# Designing a nanobody against an OmpR/PhoB-type domain

The target was an OmpR/PhoB-type domain-containing protein from Alphaproteobacteria.

Target sequence, possibly a single domain: MLQRTAFFLLGVLLERPTRVYSREQLLDRVWGHDSYVEERTVDVHIRRLRKELNGNDSQNLIRTVRGGGYSLDENT

Starting nanobody, numbered sequentially along the chain: QVQLQESGGGLVQAGGSLRLSCAVSGITSSIGNAYWYRQAPGKQRELVAIILSRGKTLYADSAKGRFTISRDNTKNTVYLQMDNLKPEDTAVYYCNARISGRNYWGQGTQVTVSS

Predicted structure:
């Protein structure tokens, strides 16, 4: 379940790769606005995604953006 | 211009196999990360499988052990081998590929698994 949720989160980011998503936006998309889930749960799943993607280049796939949001990092 | 075209979908009985192809054309650089998504009627589109530019693969729990993403860089083609198909795998399957900093989508191919 936790890996499924993290995988779904990655899928949301991939829909608009250049877009910055706030924690609230990601929480709403992944868990729904009726959920009990705190915004910091998003950070836990981002950390898990980074770990699961394993390897030097995988740390560049997801950016933490100033202001506390997330986006895909572009690999030039 | 970059175009992605899926093929290989169709009607198959439960327990059967299909191989989807995503042919990429109009590129001057290599394909980066590639993805397979699916969308069943009335449901959100979901990520099924990832192949990173360096070759590492990742799968949704629903696909793990049954689906295999791969690519052939000489043909600029990404594949999804789907084995032991179940009725719940019925969906339109879309490929997505990251090329030169942009993601591109195909038009989708229908997979229907009958019980």
């Amino acid at each position: 379940m936790l890996q499924r949720t993290a995988f779904f989160l990655l899928g949301v980011l991939l829909e608009r790769p250049t877009r910055v998503y706030s924690r609230e936006q990601l929480l709403d998309r992944v868990w729904g606005h009726d959920s009990y889930v705190e915004e910091r749960t998003v950070d836990v799943h981002i950390r898990r995604l980074r770990k699961e993607l394993n390897g030097n280049d995988s740390q560049n796939l997801i950016r933490t953006v100033r202001g506390g949001g997330y986006s895909l990092d572009e690999n030039t | 211009q970059v175009q992605l075209q899926e093929s290989g979908g169709g009607l198959v009985q439960a327990g059967g196999s299909l191989r989807l192809s995503c042919a990429v054309s109009g590129i001057t650089s290599s394909i980066g990360n590639a993805y397979w998504y699916r969308q069943a009627p009335g449901k959100q589109r979901e990520l099924v499988a990832i192949i990173l530019s360096r070759g590492k693969t990742l799968y949704a729990d629903s696909a793990k052990g049954r689906f295999t993403i791969s690519r052939d860089n000489t043909k600029n083609t990404v594949y999804l081998q789907m084995d032991n198909l179940k009725p719940e795998d019925t969906a339109v399957y879309y490929c997505n590929a990251r090329i030169s900093g942009r993601n591109y989508w195909g038009q989708g191919t229908q997979v229907t698994v009958s019980s």

All structures and outcomes here were predicted rather than measured, and experiments might disagree with them.

## Trial 1: Alanine in place of Leu52

With alanine in place of Leu52 in CDR2, the nanobody was expected to be a weaker binder. Neither version could be placed reliably on the target, so contacts offered no explanation. The starting sequence remained the working design.

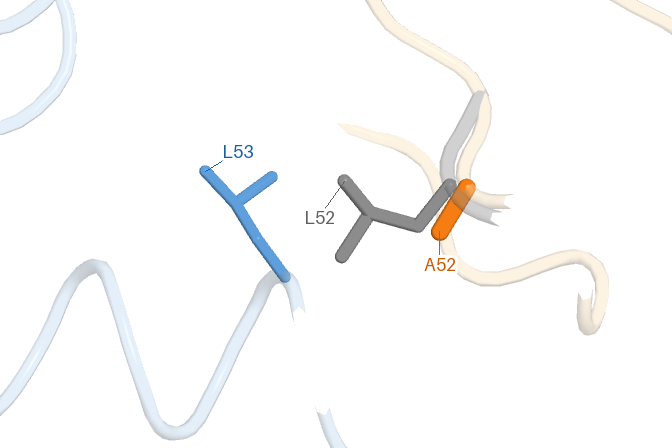
Alanine (new, orange) in place of Leu52 (old, gray) near target Leu53 (blue), with the old binder laid onto the new pose. Throughout, dashed lines are the polar contacts of just the one model drawn; only those that persist from model to model count as bonds in the text.

## Trial 2: Valine in place of Leu52

Valine in place of binder Leu52 also gave a weaker predicted binder and was dropped. The binding geometry stayed uncertain, leaving the cause unknown.

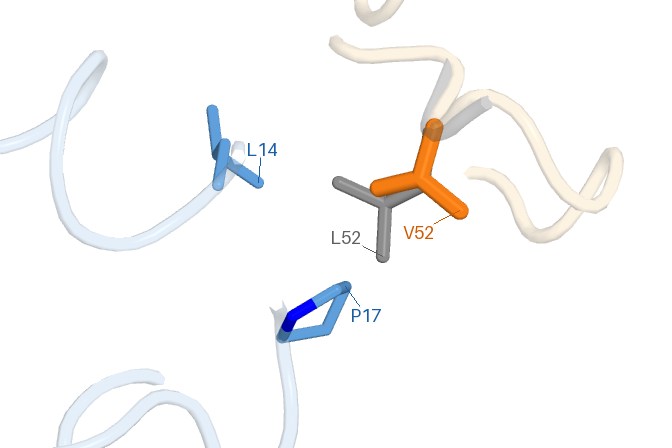
Valine in place of Leu52 near target Leu14 and Pro17, with the old binder superimposed on the new pose.

## Trial 3: Histidine in place of Leu58

Histidine in place of Leu58 in CDR2 was expected to make a stronger binder and entered the working design. A credible pose now emerged, with the ring against target Met1, Leu2, Phe7 and Glu52 and a hydrogen bond to that glutamate. Unlike leucine, histidine can both pack and hydrogen-bond, which probably suited this partly polar patch.

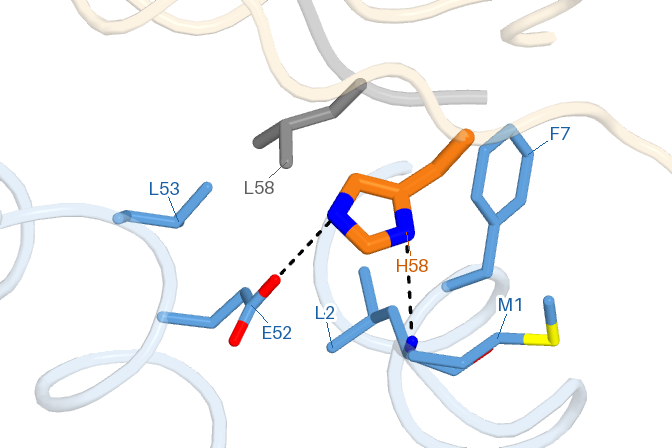
Histidine in place of Leu58, with target Met1, Leu2, Phe7, Glu52 and Leu53.

## Trial 4: Phenylalanine in place of Ile50

Phenylalanine in place of Ile50 in CDR2 left expected binding about the same. Isoleucine already touched target Phe7 and Leu10, and the larger ring also reached Leu2 and Leu53. Among other shifts, binder Arg102 gained a salt bridge to target Glu74, while binder Arg98 lost one to target Asp73. The added contacts brought no net benefit, and isoleucine stayed.

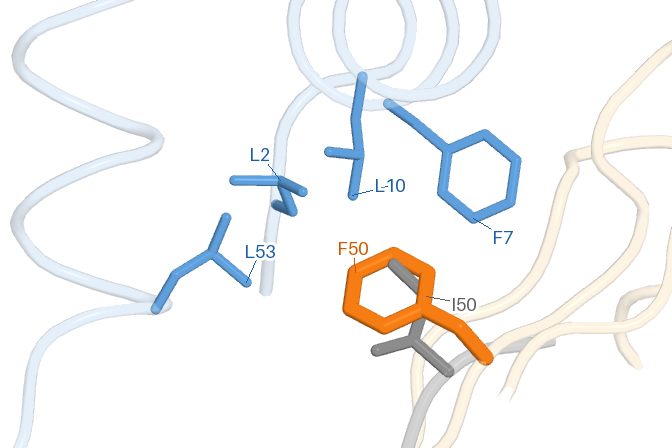
Phenylalanine in place of Ile50, with target Leu2, Phe7, Leu10 and Leu53.

## Trial 5: Leucine in place of Arg54, phenylalanine in place of His58

With leucine in place of Arg54 and phenylalanine in place of His58, both in CDR2, the nanobody was expected to be a far weaker binder. Both old residues had hydrogen-bonded to target Glu52, and the arginine had also formed a salt bridge with it. Nonpolar side chains cannot make those bonds, which may explain why no reliable pose remained. The pair was discarded.

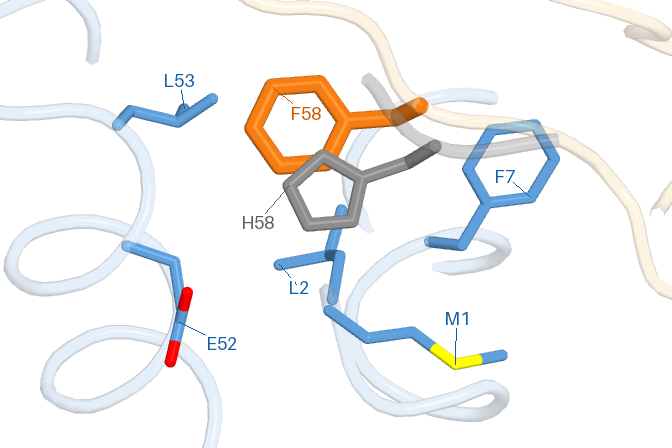
Phenylalanine in place of His58, with target Met1, Leu2, Phe7, Glu52 and Leu53.

## Trial 6: Alanine in place of Ser53

Alanine in place of Ser53 in CDR2 produced a binder of similar predicted strength and was not adopted. Neither residue made consistent contact with the target, although the salt bridge from binder Arg98 to target Asp73 disappeared.

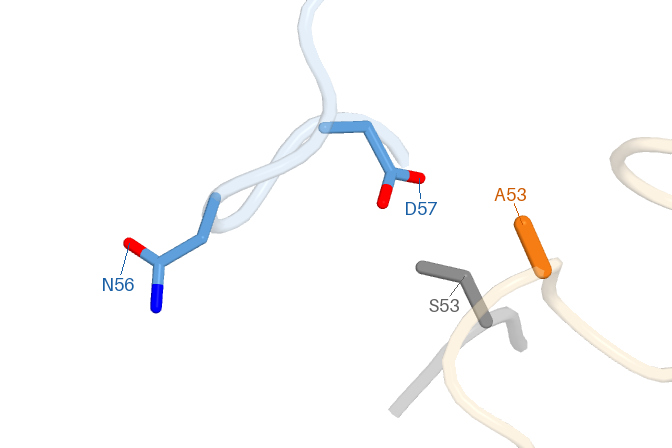
Alanine in place of Ser53, with target Asn56 and Asp57.

## Trial 7: Glutamate in place of Leu52, histidine in place of Asn103

Glutamate in place of Leu52 in CDR2, together with histidine in place of Asn103 in CDR3, was expected to yield a stronger binder. Both joined His58 in the working design.

The leucine had only grazed the target, whereas the glutamate lay against target Leu53 and hydrogen-bonded to the backbone of target Asn54. The asparagine had been similarly peripheral, but the histidine packed against target Leu14, Pro17 and Leu72 and hydrogen-bonded to target Asp73 through both backbone and side chain. Nearby, binder Lys56 traded its salt bridge with target Glu52 for a hydrogen bond to that residue's backbone. Either swap, or both, could have supplied the gain.

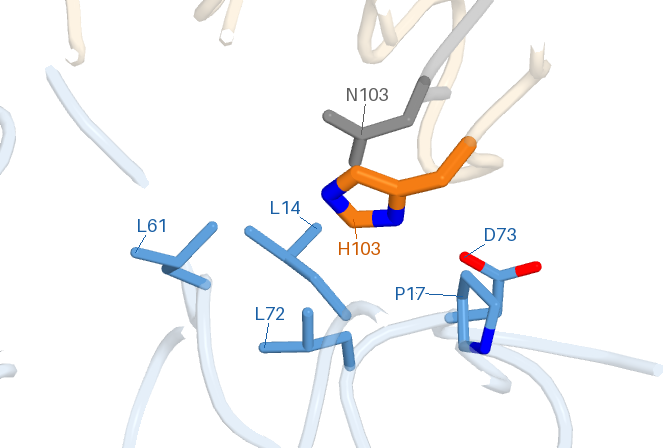
Histidine in place of Asn103, with target Leu14, Pro17, Leu61, Leu72 and Asp73.

## Trial 8: Glutamine in place of His58

Putting glutamine in place of binder His58 made for a weaker predicted binder, so histidine was retained. Glutamine touched target Leu2 and hydrogen-bonded to its backbone, but lacked the ring's contact with target Leu53. Hydrogen bonding apparently could not make up for the ring's fit.

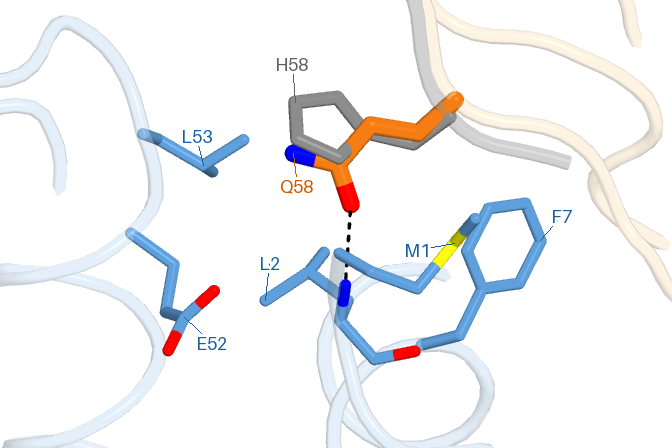
Glutamine in place of His58, with target Met1, Leu2, Phe7, Glu52 and Leu53.

## Trial 9: Arginine in place of Lys56

The variant with arginine in place of Lys56 in CDR2 was expected to be a much weaker binder and was set aside. Lysine had donated a hydrogen bond to the backbone of target Glu52, while arginine merely brushed target Met1 and Glu52. Since the charge was unchanged, length and shape probably mattered.

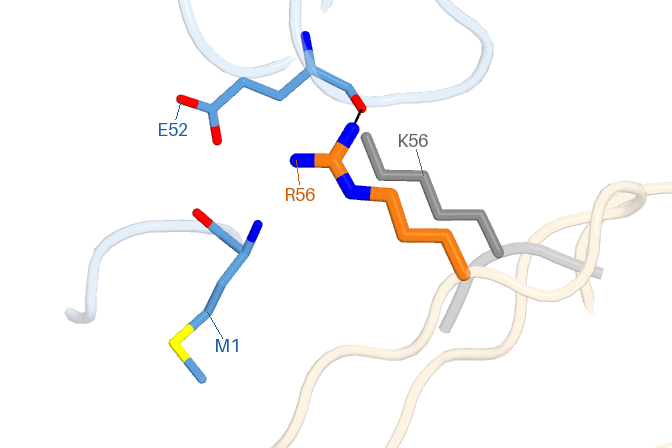
Arginine in place of Lys56, with target Met1 and Glu52.

## Trial 10: Leucine in place of Arg54, aspartate in place of Asn96

Combining leucine in place of binder Arg54 with aspartate in place of Asn96 in CDR3 gave a far weaker predicted binder, and neither was kept. Position 54 had no consistent contact before or after. Aspartate brought a charge near nonpolar target Leu14 and Pro17, and binder Tyr37 lost its packing and hydrogen bond with target Gly11. That charge was a plausible cause, though it was not tested alone.

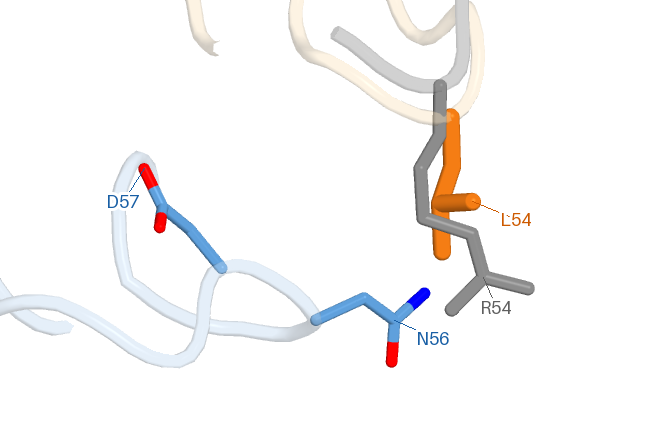
Leucine in place of Arg54, with target Asn56 and Asp57.

## Trial 11: Glutamine in place of Tyr35

Glutamine in place of Tyr35 in CDR1 was expected to leave a much weaker binder, so tyrosine stayed. Its ring had rested on target Leu14, and the variant had no dependable pose. A smaller, polar amide was probably a poor substitute for that aromatic surface.

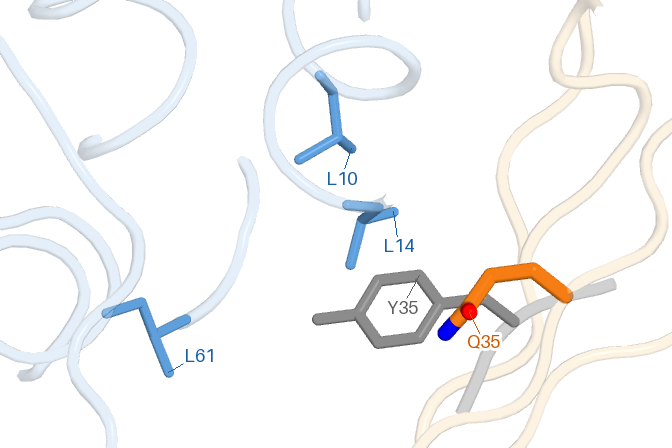
Glutamine in place of Tyr35, with target Leu10, Leu14 and Leu61.

## Trial 12: Glutamate in place of Lys56

For glutamate in place of binder Lys56, the prediction was a far weaker binder, and the swap was rejected. A carboxylate cannot donate lysine's hydrogen bond to the backbone of target Glu52 and might repel that residue's side chain. The resulting pose was too uncertain to confirm this.

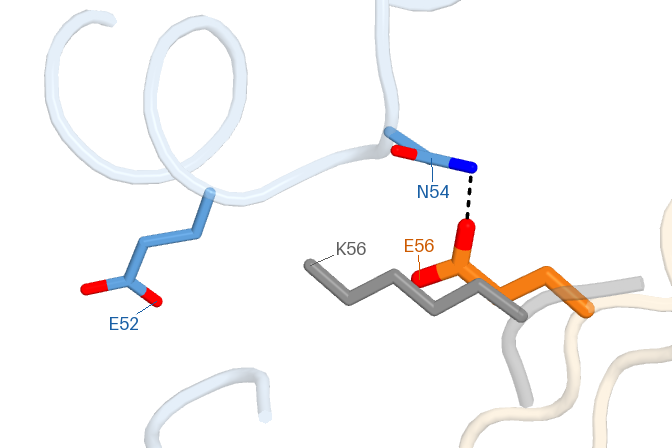
Glutamate in place of Lys56, with target Glu52 and Asn54.

## Trial 13: Isoleucine in place of Asn33, arginine in place of Tyr35

Isoleucine in place of Asn33 and arginine in place of Tyr35, both in CDR1, were expected to make a much weaker binder and were dropped. The asparagine had only skimmed target Leu61, while the tyrosine had packed against target Leu14. No reliable pose survived. Losing the ring may have been enough, as trial 11 suggested, but the two effects could not be separated.

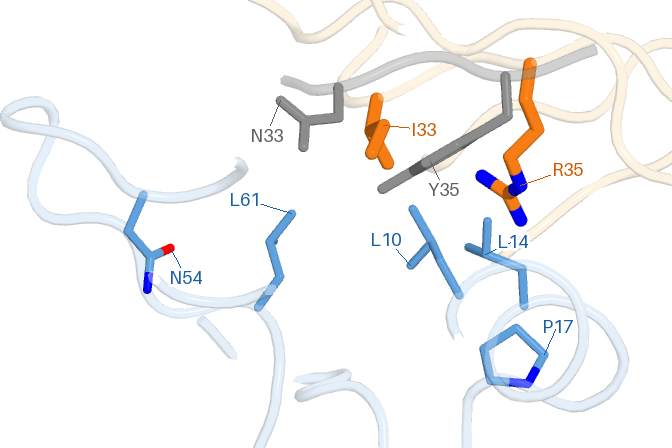
Isoleucine in place of Asn33 and arginine in place of Tyr35, with target Leu10, Leu14, Pro17, Asn54 and Leu61.

## Trial 14: Isoleucine in place of Arg98

With isoleucine in place of Arg98 in CDR3, a far weaker binder was expected, and arginine was kept. It had lain against target Leu61 and hydrogen-bonded to the backbones of target Asn60 and Leu72. Isoleucine lacks both the reach and the donors, perhaps explaining why the variant could not be placed with confidence.

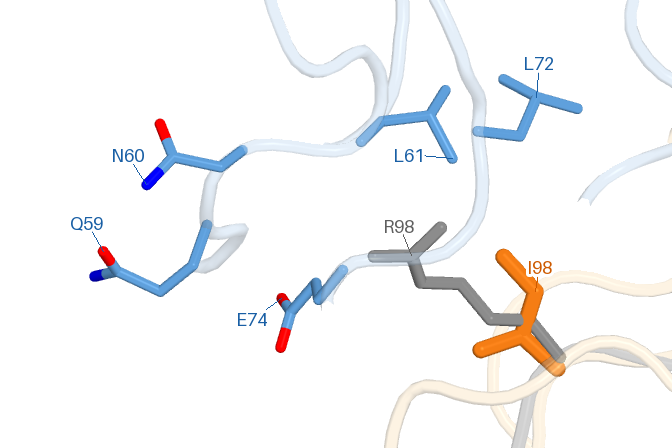
Isoleucine in place of Arg98, laid onto the earlier pose, with target Gln59, Asn60, Leu61, Leu72 and Glu74.

## Trial 15: Tyrosines in place of Arg54 and His103

Tyrosines in place of binder Arg54 and His103 gave a much weaker predicted binder, leaving the working design unchanged. Binder Tyr54 made only glancing contacts. Binder Tyr103 still covered target Leu14, Pro17 and Leu72 but lost the hydrogen bonds to target Asp73. That loss may have mattered, although neither swap was tried separately.

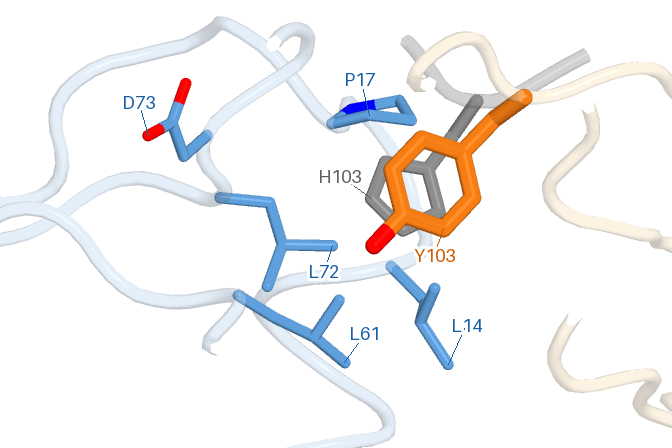
Tyrosine in place of His103, with target Leu14, Pro17, Leu61, Leu72 and Asp73.

## Trial 16: Leucine in place of Asn96

Leucine in place of Asn96 in CDR3 was expected to give a stronger binder and was adopted. Asparagine had scarcely reached target Leu14, whereas leucine packed against it. Binder His103 also gained packing with target Asp73, as did binder Trp105 with target Glu15. A nonpolar partner seemed to suit target Leu14, consistent with the poor result of the aspartate-containing pair in trial 10.

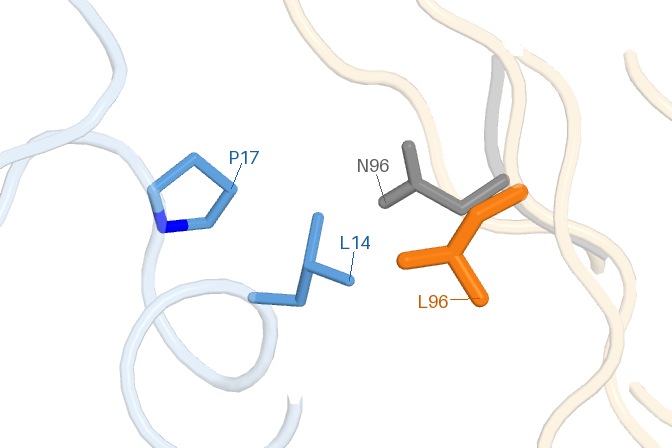
Leucine in place of Asn96, with target Leu14 and Pro17.

## The final design

The best design carried glutamate in place of Leu52, histidine in place of Leu58, leucine in place of Asn96 and histidine in place of Asn103. It was expected to be a far stronger binder than the starting nanobody, and its interface was predicted with moderate confidence.

Final sequence: QVQLQESGGGLVQAGGSLRLSCAVSGITSSIGNAYWYRQAPGKQRELVAIIESRGKTHYADSAKGRFTISRDNTKNTVYLQMDNLKPEDTAVYYCLARISGRHYWGQGTQVTVSS

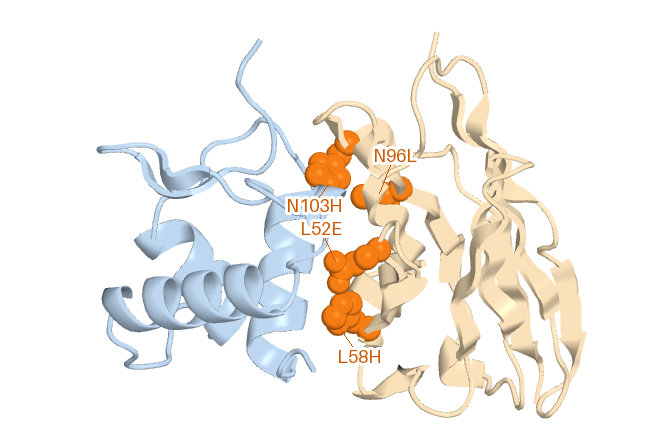
The final complex, with the target pale blue, the binder pale orange and the changed side chains as orange spheres.

## What this target wants from a binder

The predictions favored nonpolar and aromatic cover for the target helix bearing Phe7, Leu10, Gly11 and Leu14. Binder Tyr35, Ile50 and Leu96 supplied it, along with framework Tyr37, Leu47, Ala60 and Trp105.

Around this patch, they favored side chains able to form hydrogen bonds: binder Lys56 for the backbone of target Glu52, binder Arg98 for the target's loop backbone, and histidine at binder position 58, which also packed between target Leu2, Phe7 and Leu53. Binder Glu52 and His103 were favored as a pair, meeting target Leu53 and Asp73 respectively.

The single swaps to avoid, by these predictions, were alanine or valine at binder position 52, glutamine at 35 or 58, isoleucine at 98, and glutamate or even arginine at 56. Paired swaps also argued, less directly, against placing charge beside target Leu14 or giving up the hydrogen bonds to target Asp73.